# Design review of a minibinder against LivF-1

The target was the branched-chain amino acid ABC transporter ATP-binding protein LivF-1.

Target sequence: MSFLDASEMTGGYGAADILHGCTLKVEKGQIAVIVGPNGAGKSTAMKAVFGMLRLRGGRVTLDGEDITALSPQERVKKGMGFVPQVNNVFPTMSVEENLEMGAFIRADDFRDTMDQVYELFPILREKRHQNAGELSGGQRQQVAVGRALMTKPKLLMLDEPTAGVSPIVMDELFDRIIEVARTGISILMVEQNARQALEIADQGYVLVQGANKYTDTGAALMADPEVRRTFLGG

Starting binder sequence: MDEELRRELRFAFRLLRREIRYFEEEGIKMPEEIEEKFEELVEAFKEHIGGDDPEFLKEQILNFLIFFIFIFPP

Computed backbone of the complex, before any changes:
Amino acid sequence: MSFLDASEMTGGYGAADILHGCTLKVEKGQIAVIVGPNGAGKSTAMKAVFGMLRLRGGRVTLDGEDITALSPQERVKKGMGFVPQVNNVFPTMSVEENLEMGAFIRADDFRDTMDQVYELFPILREKRHQNAGELSGGQRQQVAVGRALMTKPKLLMLDEPTAGVSPIVMDELFDRIIEVARTGISILMVEQNARQALEIADQGYVLVQGANKYTDTGAALMADPEVRRTFLGG
Amino acid sequence: MDEELRRELRFAFRLLRREIRYFEEEGIKMPEEIEEKFEELVEAFKEHIGGDDPEFLKEQILNFLIFFIFIFPP
């Protein structure tokens, strides 16, 4: 059984569905990536997994537990972390204060977790006393991921973490994401930079119009002529 | 124990209030849901910070944090 199993998700924000039987699975400690054209439902599917929209159909299980009816708060308590694409830091708080706010759910000492975050993102330790609003876009993304890690998630969900950054910063962020997964955390990621994201993916999901168009390993999708021609620029 | 928790709750609330004020002063439009949730948090804080159930306020702050950080960032 997959660690995350979101099967046949159907729903949307209003009367009209955006997702039409969307299925996403993530194995323990692996990186799964959702790619597809604008309007394909990528972020909506991720929000559905997090419990931010009510599904008309389908089912979401995490670590064998059916969480379909749980609120986002309850899913965070079950080990889900979510990093939104934009406005994902507290700009007037320091880096360290941002991380501390992420640990608010915990009743135990978070200092060891904070040290692990600083090991994964050394720039955050260097800049820990600076207000997050003063950081570069790439550094702010690292704060946002680090803050989510402070909850000690089992599954980390990332909404376009490389949006708007330079190619060098994008590669650095993907390197950090790989290191996060190596600690045993499962990752579900939406990306617009499809080629680069599929290169690091264990599993890939190409969505079109709210449904799965292609599902395979990242490597197999990268090698597929139809996927390359239609979604990867050749 | 309760005194330490109350101190932590006051500190977290002060930082959150400062963030909300920053967005208001900068003219950053927040989703209506965030404004509503923050007003609820303010009222809960007024009513309960001096009371005998500080864990209730911890849950209210957590609820707000999940909406503000993870669901509806400004």

All structures, and all gains, losses and neutral effects, were computed rather than measured.

## Helices 1 and 3 and the binder's tail

In trial 1, Glu19Asn and Asn63Gly cost the binder predicted affinity. Glu19, on helix 1, had packed against target Phe90 and Thr92 and hydrogen-bonded to the threonine's backbone and side chain, while Asn63, on helix 3, had only grazed target Gln73. The variant could not be placed reliably. The shorter asparagine may have fallen short of Thr92, or glycine may have loosened helix 3. The starting design remained the template, the best design so far.

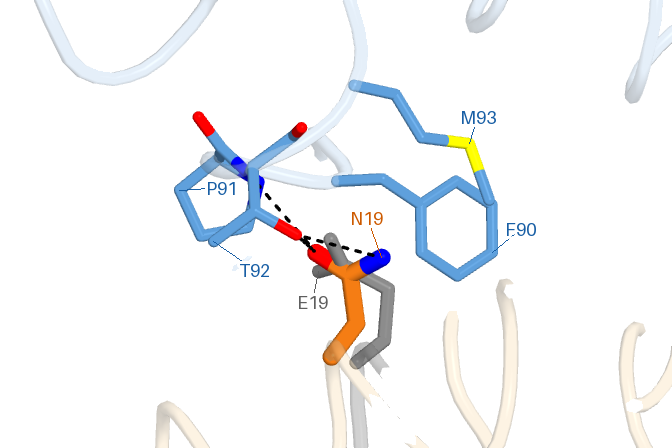
Glu19Asn beside target Phe90, Pro91, Thr92 and Met93, with the old side chain gray, the new one orange and target residues blue. Only one of the repeated predictions is pictured each time, with dashes for its possible hydrogen bonds; the discussion ignores those that don't recur across predictions.

Trial 2 introduced Leu9Phe and Ile61Gln, and the outcome was a steep decline in predicted binding. Binder Ile61 had rested against target Phe104, which Leu9 only brushed, and no dependable complex emerged after the change. Polar glutamine was plausibly a poor partner for that aromatic ring, although the added bulk at position 9 could also have contributed.

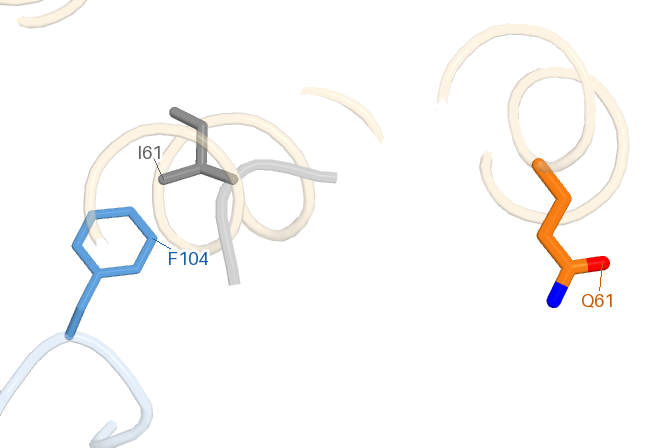
Ile61Gln near target Phe104, with the variant laid onto the template's pose.

Glu19Tyr and Ile66Ser, in trial 3, rendered the binder far less potent in the prediction. Its placement became uncertain. Tyrosine replaced the carboxylate that had hydrogen-bonded to target Thr92, and serine removed much of the nonpolar surface that had met target Pro72, Gln73 and Val76. Either loss could have accounted for the result.

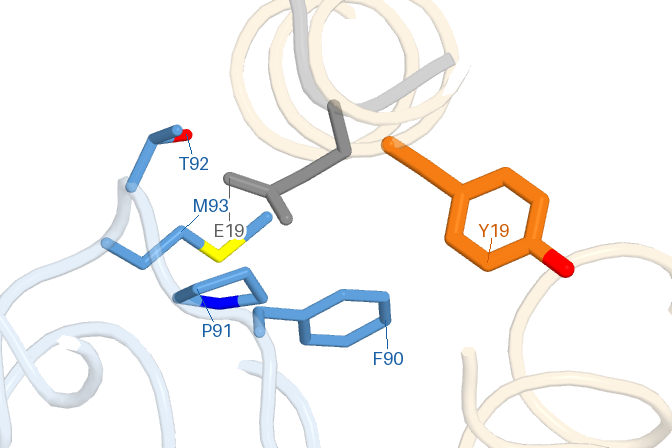
Glu19Tyr overlaid on the template's pose, beside target Phe90, Pro91, Thr92 and Met93.

Trial 4 paired Ile66Tyr with Pro74Gln, which improved predicted binding. Tyr66 kept the packing against target Pro72 and Gln73, though not Val76. At the binder's tail, Pro74's backbone hydrogen bond to target Asn87 gave way to a Gln74 hydrogen bond with target Lys47 and contact with Met52. Binder Ile71 lost its own contact with that methionine, and binder Glu59 lost a salt bridge to target Lys77. A broad ring against proline and a more flexible, polar tail may have outweighed those losses. Both mutations entered the template.

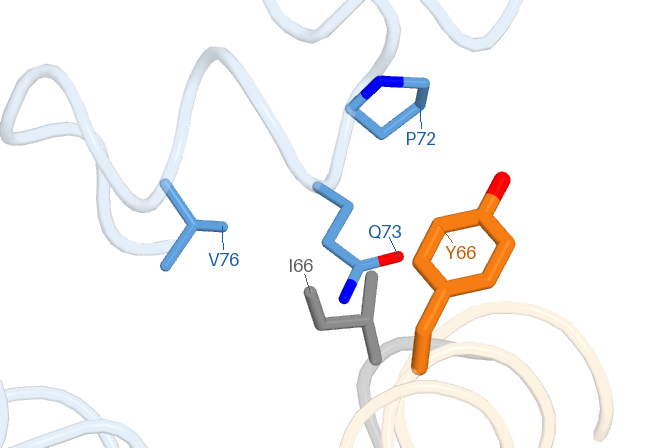
Ile66Tyr with target Pro72, Gln73 and Val76.

## Around target Phe104

The Ile61Ala and Leu65Ala mutant of trial 5 was classed as strongly reducing predicted affinity. Both binder residues had pressed against target Phe104, and Leu65 had also reached target Phe90 and Met101. No reliable bound structure was obtained. Two methyl groups probably could not fill the space left in this hydrophobic patch, though each mutation's share was unknown.

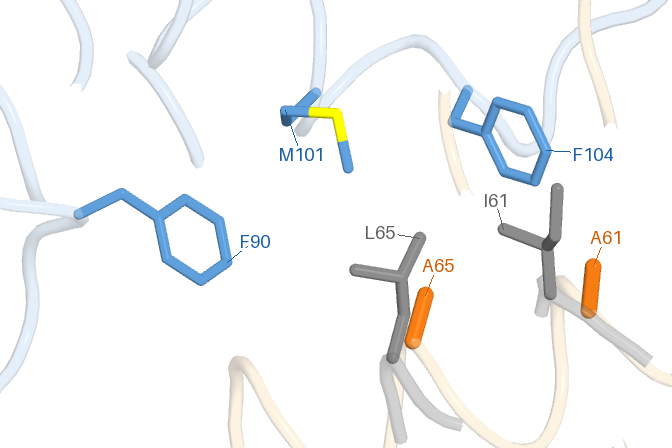
Leu65Ala and Ile61Ala with target Phe90, Met101 and Phe104.

Trial 6, Glu8Val with Lys58Tyr, gave what was predicted to be a worse binder. Lys58 had lain against target Phe104 and hydrogen-bonded to the backbone of Arg106. Tyr58 kept the packing and bonded instead to the backbones of target Phe104 and Ile105. Val8 skimmed Phe104, where Glu8 had made no steady contact, and binder Glu19 stopped packing against target Thr92. The new hydrogen bonds did not add up to a benefit, and the template was kept.

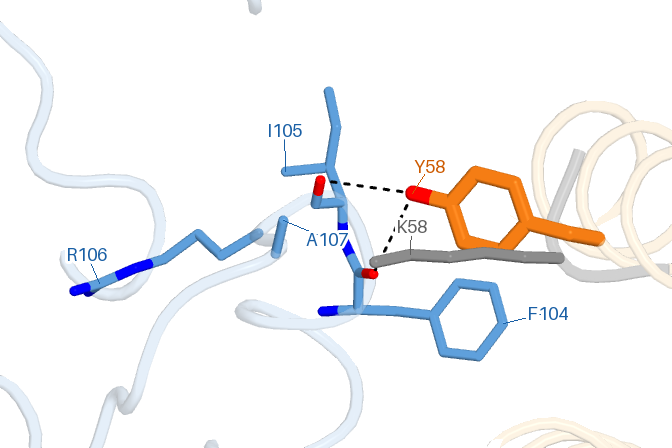
Lys58Tyr with target Phe104, Ile105, Arg106 and Ala107.

As a result of Leu9Asn in trial 7, predicted affinity was gained. Both side chains made only glancing contact with target Phe104, and binder Tyr22 lost its packing against target Pro91, so the contacts did not explain the gain. A small polar residue may simply have suited the edge of the interface. Asn9 was carried forward.

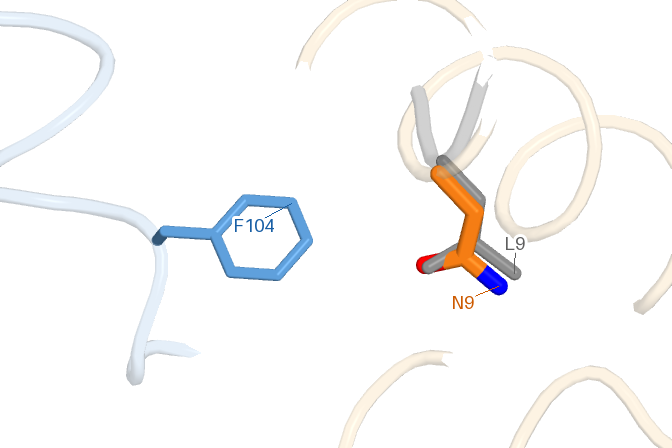
Leu9Asn near target Phe104.

## The target's Phe90 loop and Phe50 patch

Trial 8 changed the binder by Glu43Arg and Phe68Met, and the computed outcome was an improvement. Position 43, on helix 2, had no consistent target contact with either residue, while Met68 lay against target Phe90 as Phe68 had. Flexible methionine may have fitted that ring more comfortably, or the charge reversal may have acted indirectly. Both mutations joined the template.

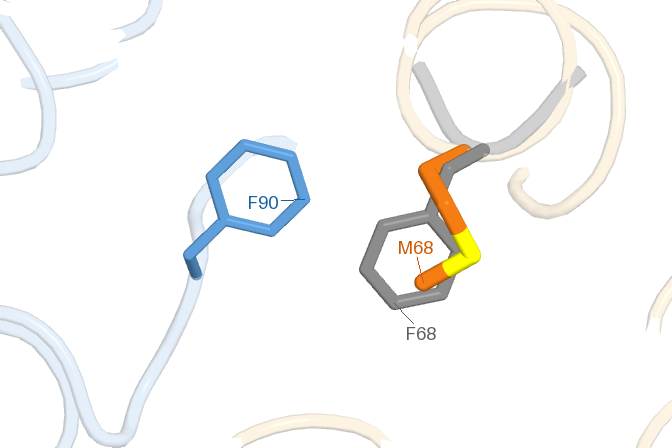
Phe68Met beside target Phe90.

Leu15Thr, in trial 9, left the binder much less potent in the model. Leu15 had packed against target Met93 and Glu97, whereas threonine met Met93 and Met101. Binder Leu16 gained packing against target Met93, but binder Arg18 lost its hydrogen bond to the backbone of target Thr92. Threonine is shorter, more polar and less favorable in a helix than leucine, and it may have altered how helix 1 sat on this loop.

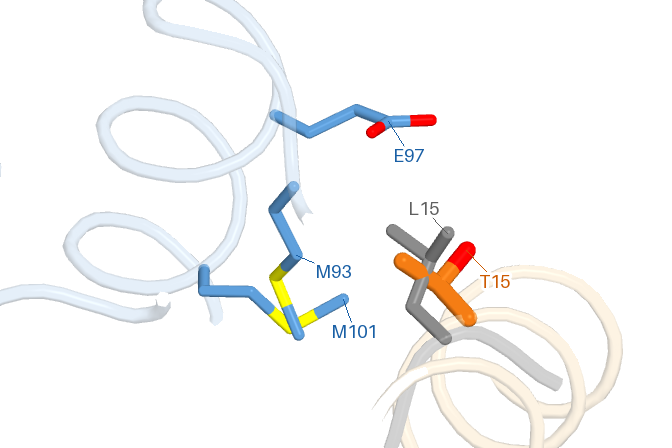
Leu15Thr with target Met93, Glu97 and Met101.

Trial 10 combined Met68Val and Phe70Trp, which worsened modelled binding. Val68 still met target Phe90, and Trp70 retained the contacts with target Phe50, Val76 and Phe82. Binder Leu16 and Ile71 even gained packing, against target Phe90 and Met52 respectively. The contacts offered no clear cause, though valine's weak helix preference and tryptophan's bulk were both candidates.

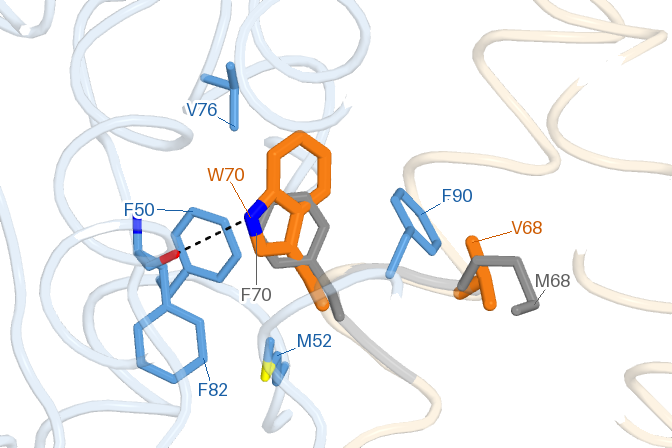
Phe70Trp and Met68Val with target Phe50, Met52, Val76, Phe82 and Phe90.

The trial 11 mutant, Tyr22Trp with Asn63Ser, was computed to be affinity-neutral. The larger ring at binder position 22 kept its contact with target Thr92 and added Pro91, while Ser63 grazed target Gln73 just as asparagine had. The extra packing brought no evident advantage, and neither mutation was retained.

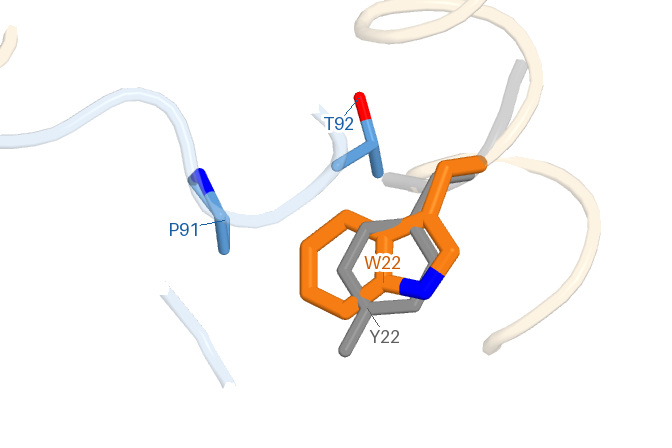
Tyr22Trp beside target Pro91 and Thr92.

## Along helix 3

Glu8Gln with Leu65Met, in trial 12, was probably a neutral change according to the prediction. Gln8 stayed at the fringe of target Phe104, and Met65 held on to target Phe90 and Met101 but let go of Phe104. Binder Leu15 and Leu16 picked up target Met101 and Phe90 respectively, binder Lys58 hydrogen-bonded to the Phe104 backbone, and binder Phe70 lost target Val76. These shifts may have offset one another, and the template stood.

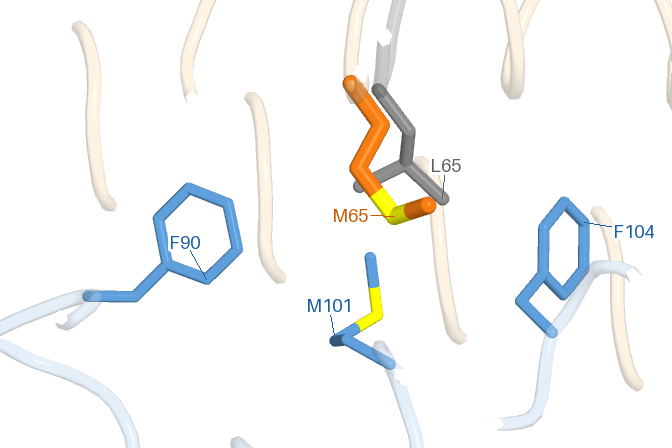
Leu65Met with target Phe90, Met101 and Phe104.

With Leu62Val and Phe70Leu in trial 13, predicted affinity was neither gained nor lost. Val62 preserved the contacts with target Phe104 and Ile105. Leu70 kept target Phe50 and Phe82 and traded Val76 for Met52 and Pro72. Binder Tyr66 additionally reached target Val76 and Ile105, and binder Lys58 bonded to the backbone of target Phe104. Smaller hydrophobic residues seemed adequate here, but they were not adopted.

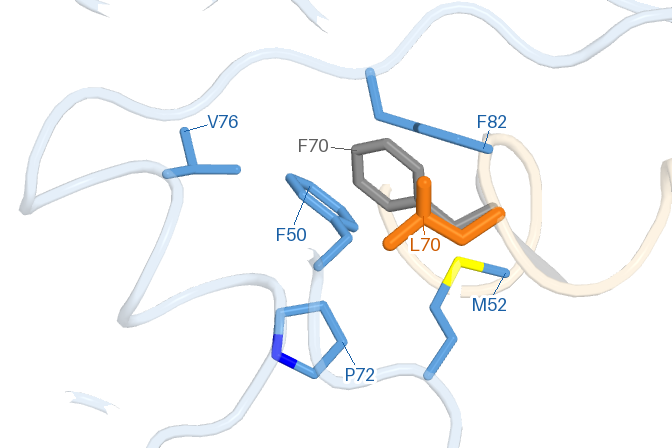
Phe70Leu with target Phe50, Met52, Pro72, Val76 and Phe82.

Trial 14 brought in Ile61Tyr and Pro73Trp, and predicted binding fell sharply. Ile61 had sat against target Phe104, and Pro73 against target Pro84 and Asn87. The variant had no trustworthy placement. Either large ring might have crowded its site, and removing proline might also have freed the tail from a useful shape.

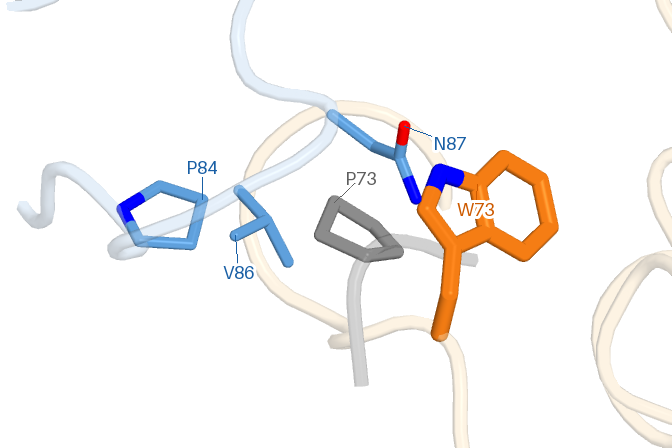
Pro73Trp with target Pro84, Val86 and Asn87.

Phe23Met and Ile61Val, in trial 15, made the binder neither more nor less potent in the model. Position 23 gave up a marginal contact with target Pro91, while Val61 still packed against target Phe104. Unlike the glutamine, alanine and tyrosine tried there, valine kept isoleucine's branched aliphatic character, which may explain why it was tolerated. The template was unchanged.

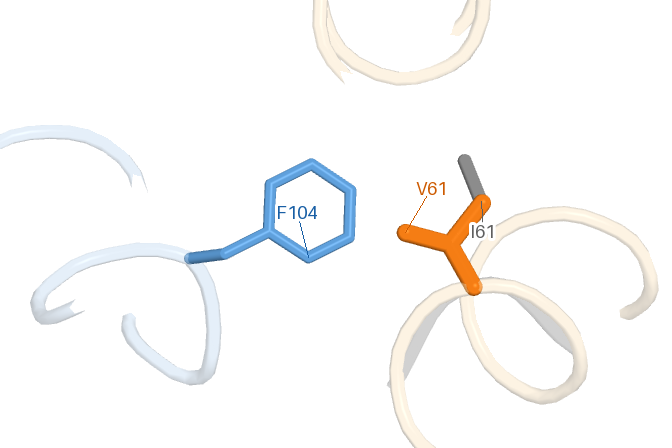
Ile61Val beside target Phe104.

## The margins of the interface

Trial 16 consisted of Gln60Glu, which left predicted binding about where it was. Neither residue engaged the target steadily, so the added charge probably faced solvent. Binder Lys58 gained a hydrogen bond to the backbone of target Phe104, again without apparent benefit, and the mutation was not kept.

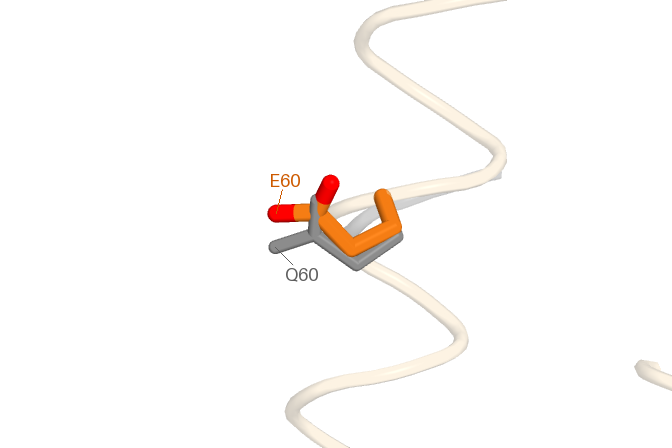
Gln60Glu, with no target residue close enough to be drawn.

The Glu8Ala mutant of trial 17 was predicted to be strongly affinity-reducing. Glu8 had only brushed target Phe104 in the template, yet the variant could not be positioned with confidence. So slight a contact did not explain the loss. Charge alone seemed an unlikely cause, since the variant carrying uncharged Gln8 had held level.

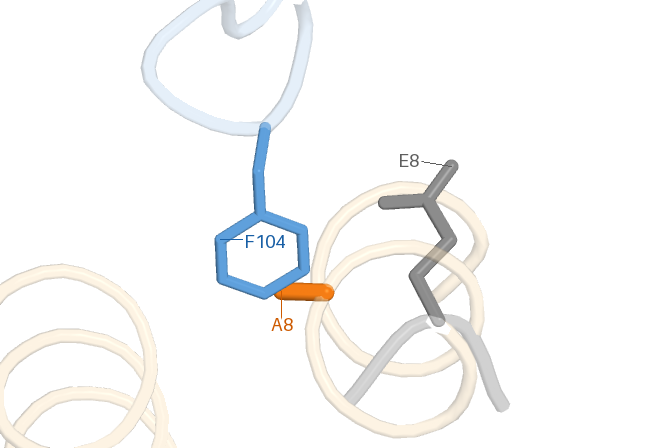
Glu8Ala near target Phe104, with the variant laid onto the template's pose.

Leu16Lys, in trial 18, yielded what was expected to be a far worse binder. Leu16 had touched target Met93 only lightly, and the variant gave no convincing complex. In other variants this leucine had packed against target Met93 or Phe90, suggesting that lysine put a charge beside a hydrophobic surface. It could also have disturbed the binder's own helix packing.

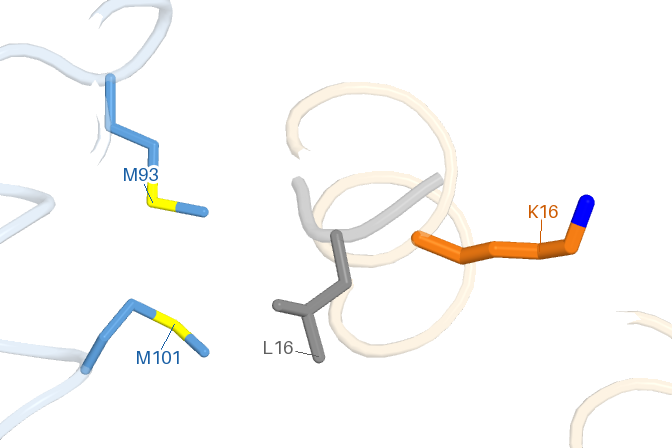
Leu16Lys overlaid on the template's pose, near target Met93 and Met101.

## The interface as a whole

The best design was the template established in trial 8, carrying Leu9Asn, Glu43Arg, Ile66Tyr, Phe68Met and Pro74Gln. Its predicted binding was far better than that of the starting design, and its interface was modelled with confidence.

Final binder sequence: MDEELRRENRFAFRLLRREIRYFEEEGIKMPEEIEEKFEELVRAFKEHIGGDDPEFLKEQILNFLYFMIFIFPQ

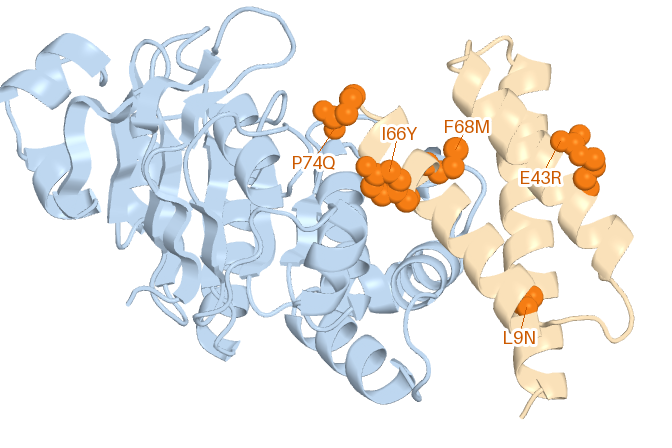
The final complex, with the target pale blue, the binder pale orange and side chains that differ from the start as orange spheres.

The predictions favored a hydrophobic face against target Phe90, Met101, Phe104 and Ile105, supplied by binder Ala12, Ile61, Leu62, Leu65 and Met68. Valine at 61 or 62 and methionine at 65 were tolerated. Variants with polar, tiny or bulky residues at 61 fared far worse, although each carried a second mutation.

Along the target's Thr92 and Met93, the favored design kept leucine at binder positions 15 and 16. Binder Arg18 and Glu19 hydrogen-bonded to that loop, and Arg18 also formed a salt bridge with target Glu97. Toward the tail, the predictions favored binder Tyr66 against target Pro72 and Gln73 together with a polar Gln74 reaching target Lys47. Binder Pro73 stayed against target Pro84 and Asn87, and phenylalanine or leucine at 70 covered target Phe50 and Phe82.

At the margin, the predictions preferred asparagine to leucine at binder position 9. They argued most directly against Leu15Thr, Leu16Lys and Glu8Ala, each very costly alone, so light contact did not make a position safe to change. They also gave no support to larger rings at 58, 70 or 73, all tried in pairs, or to adding contacts for their own sake.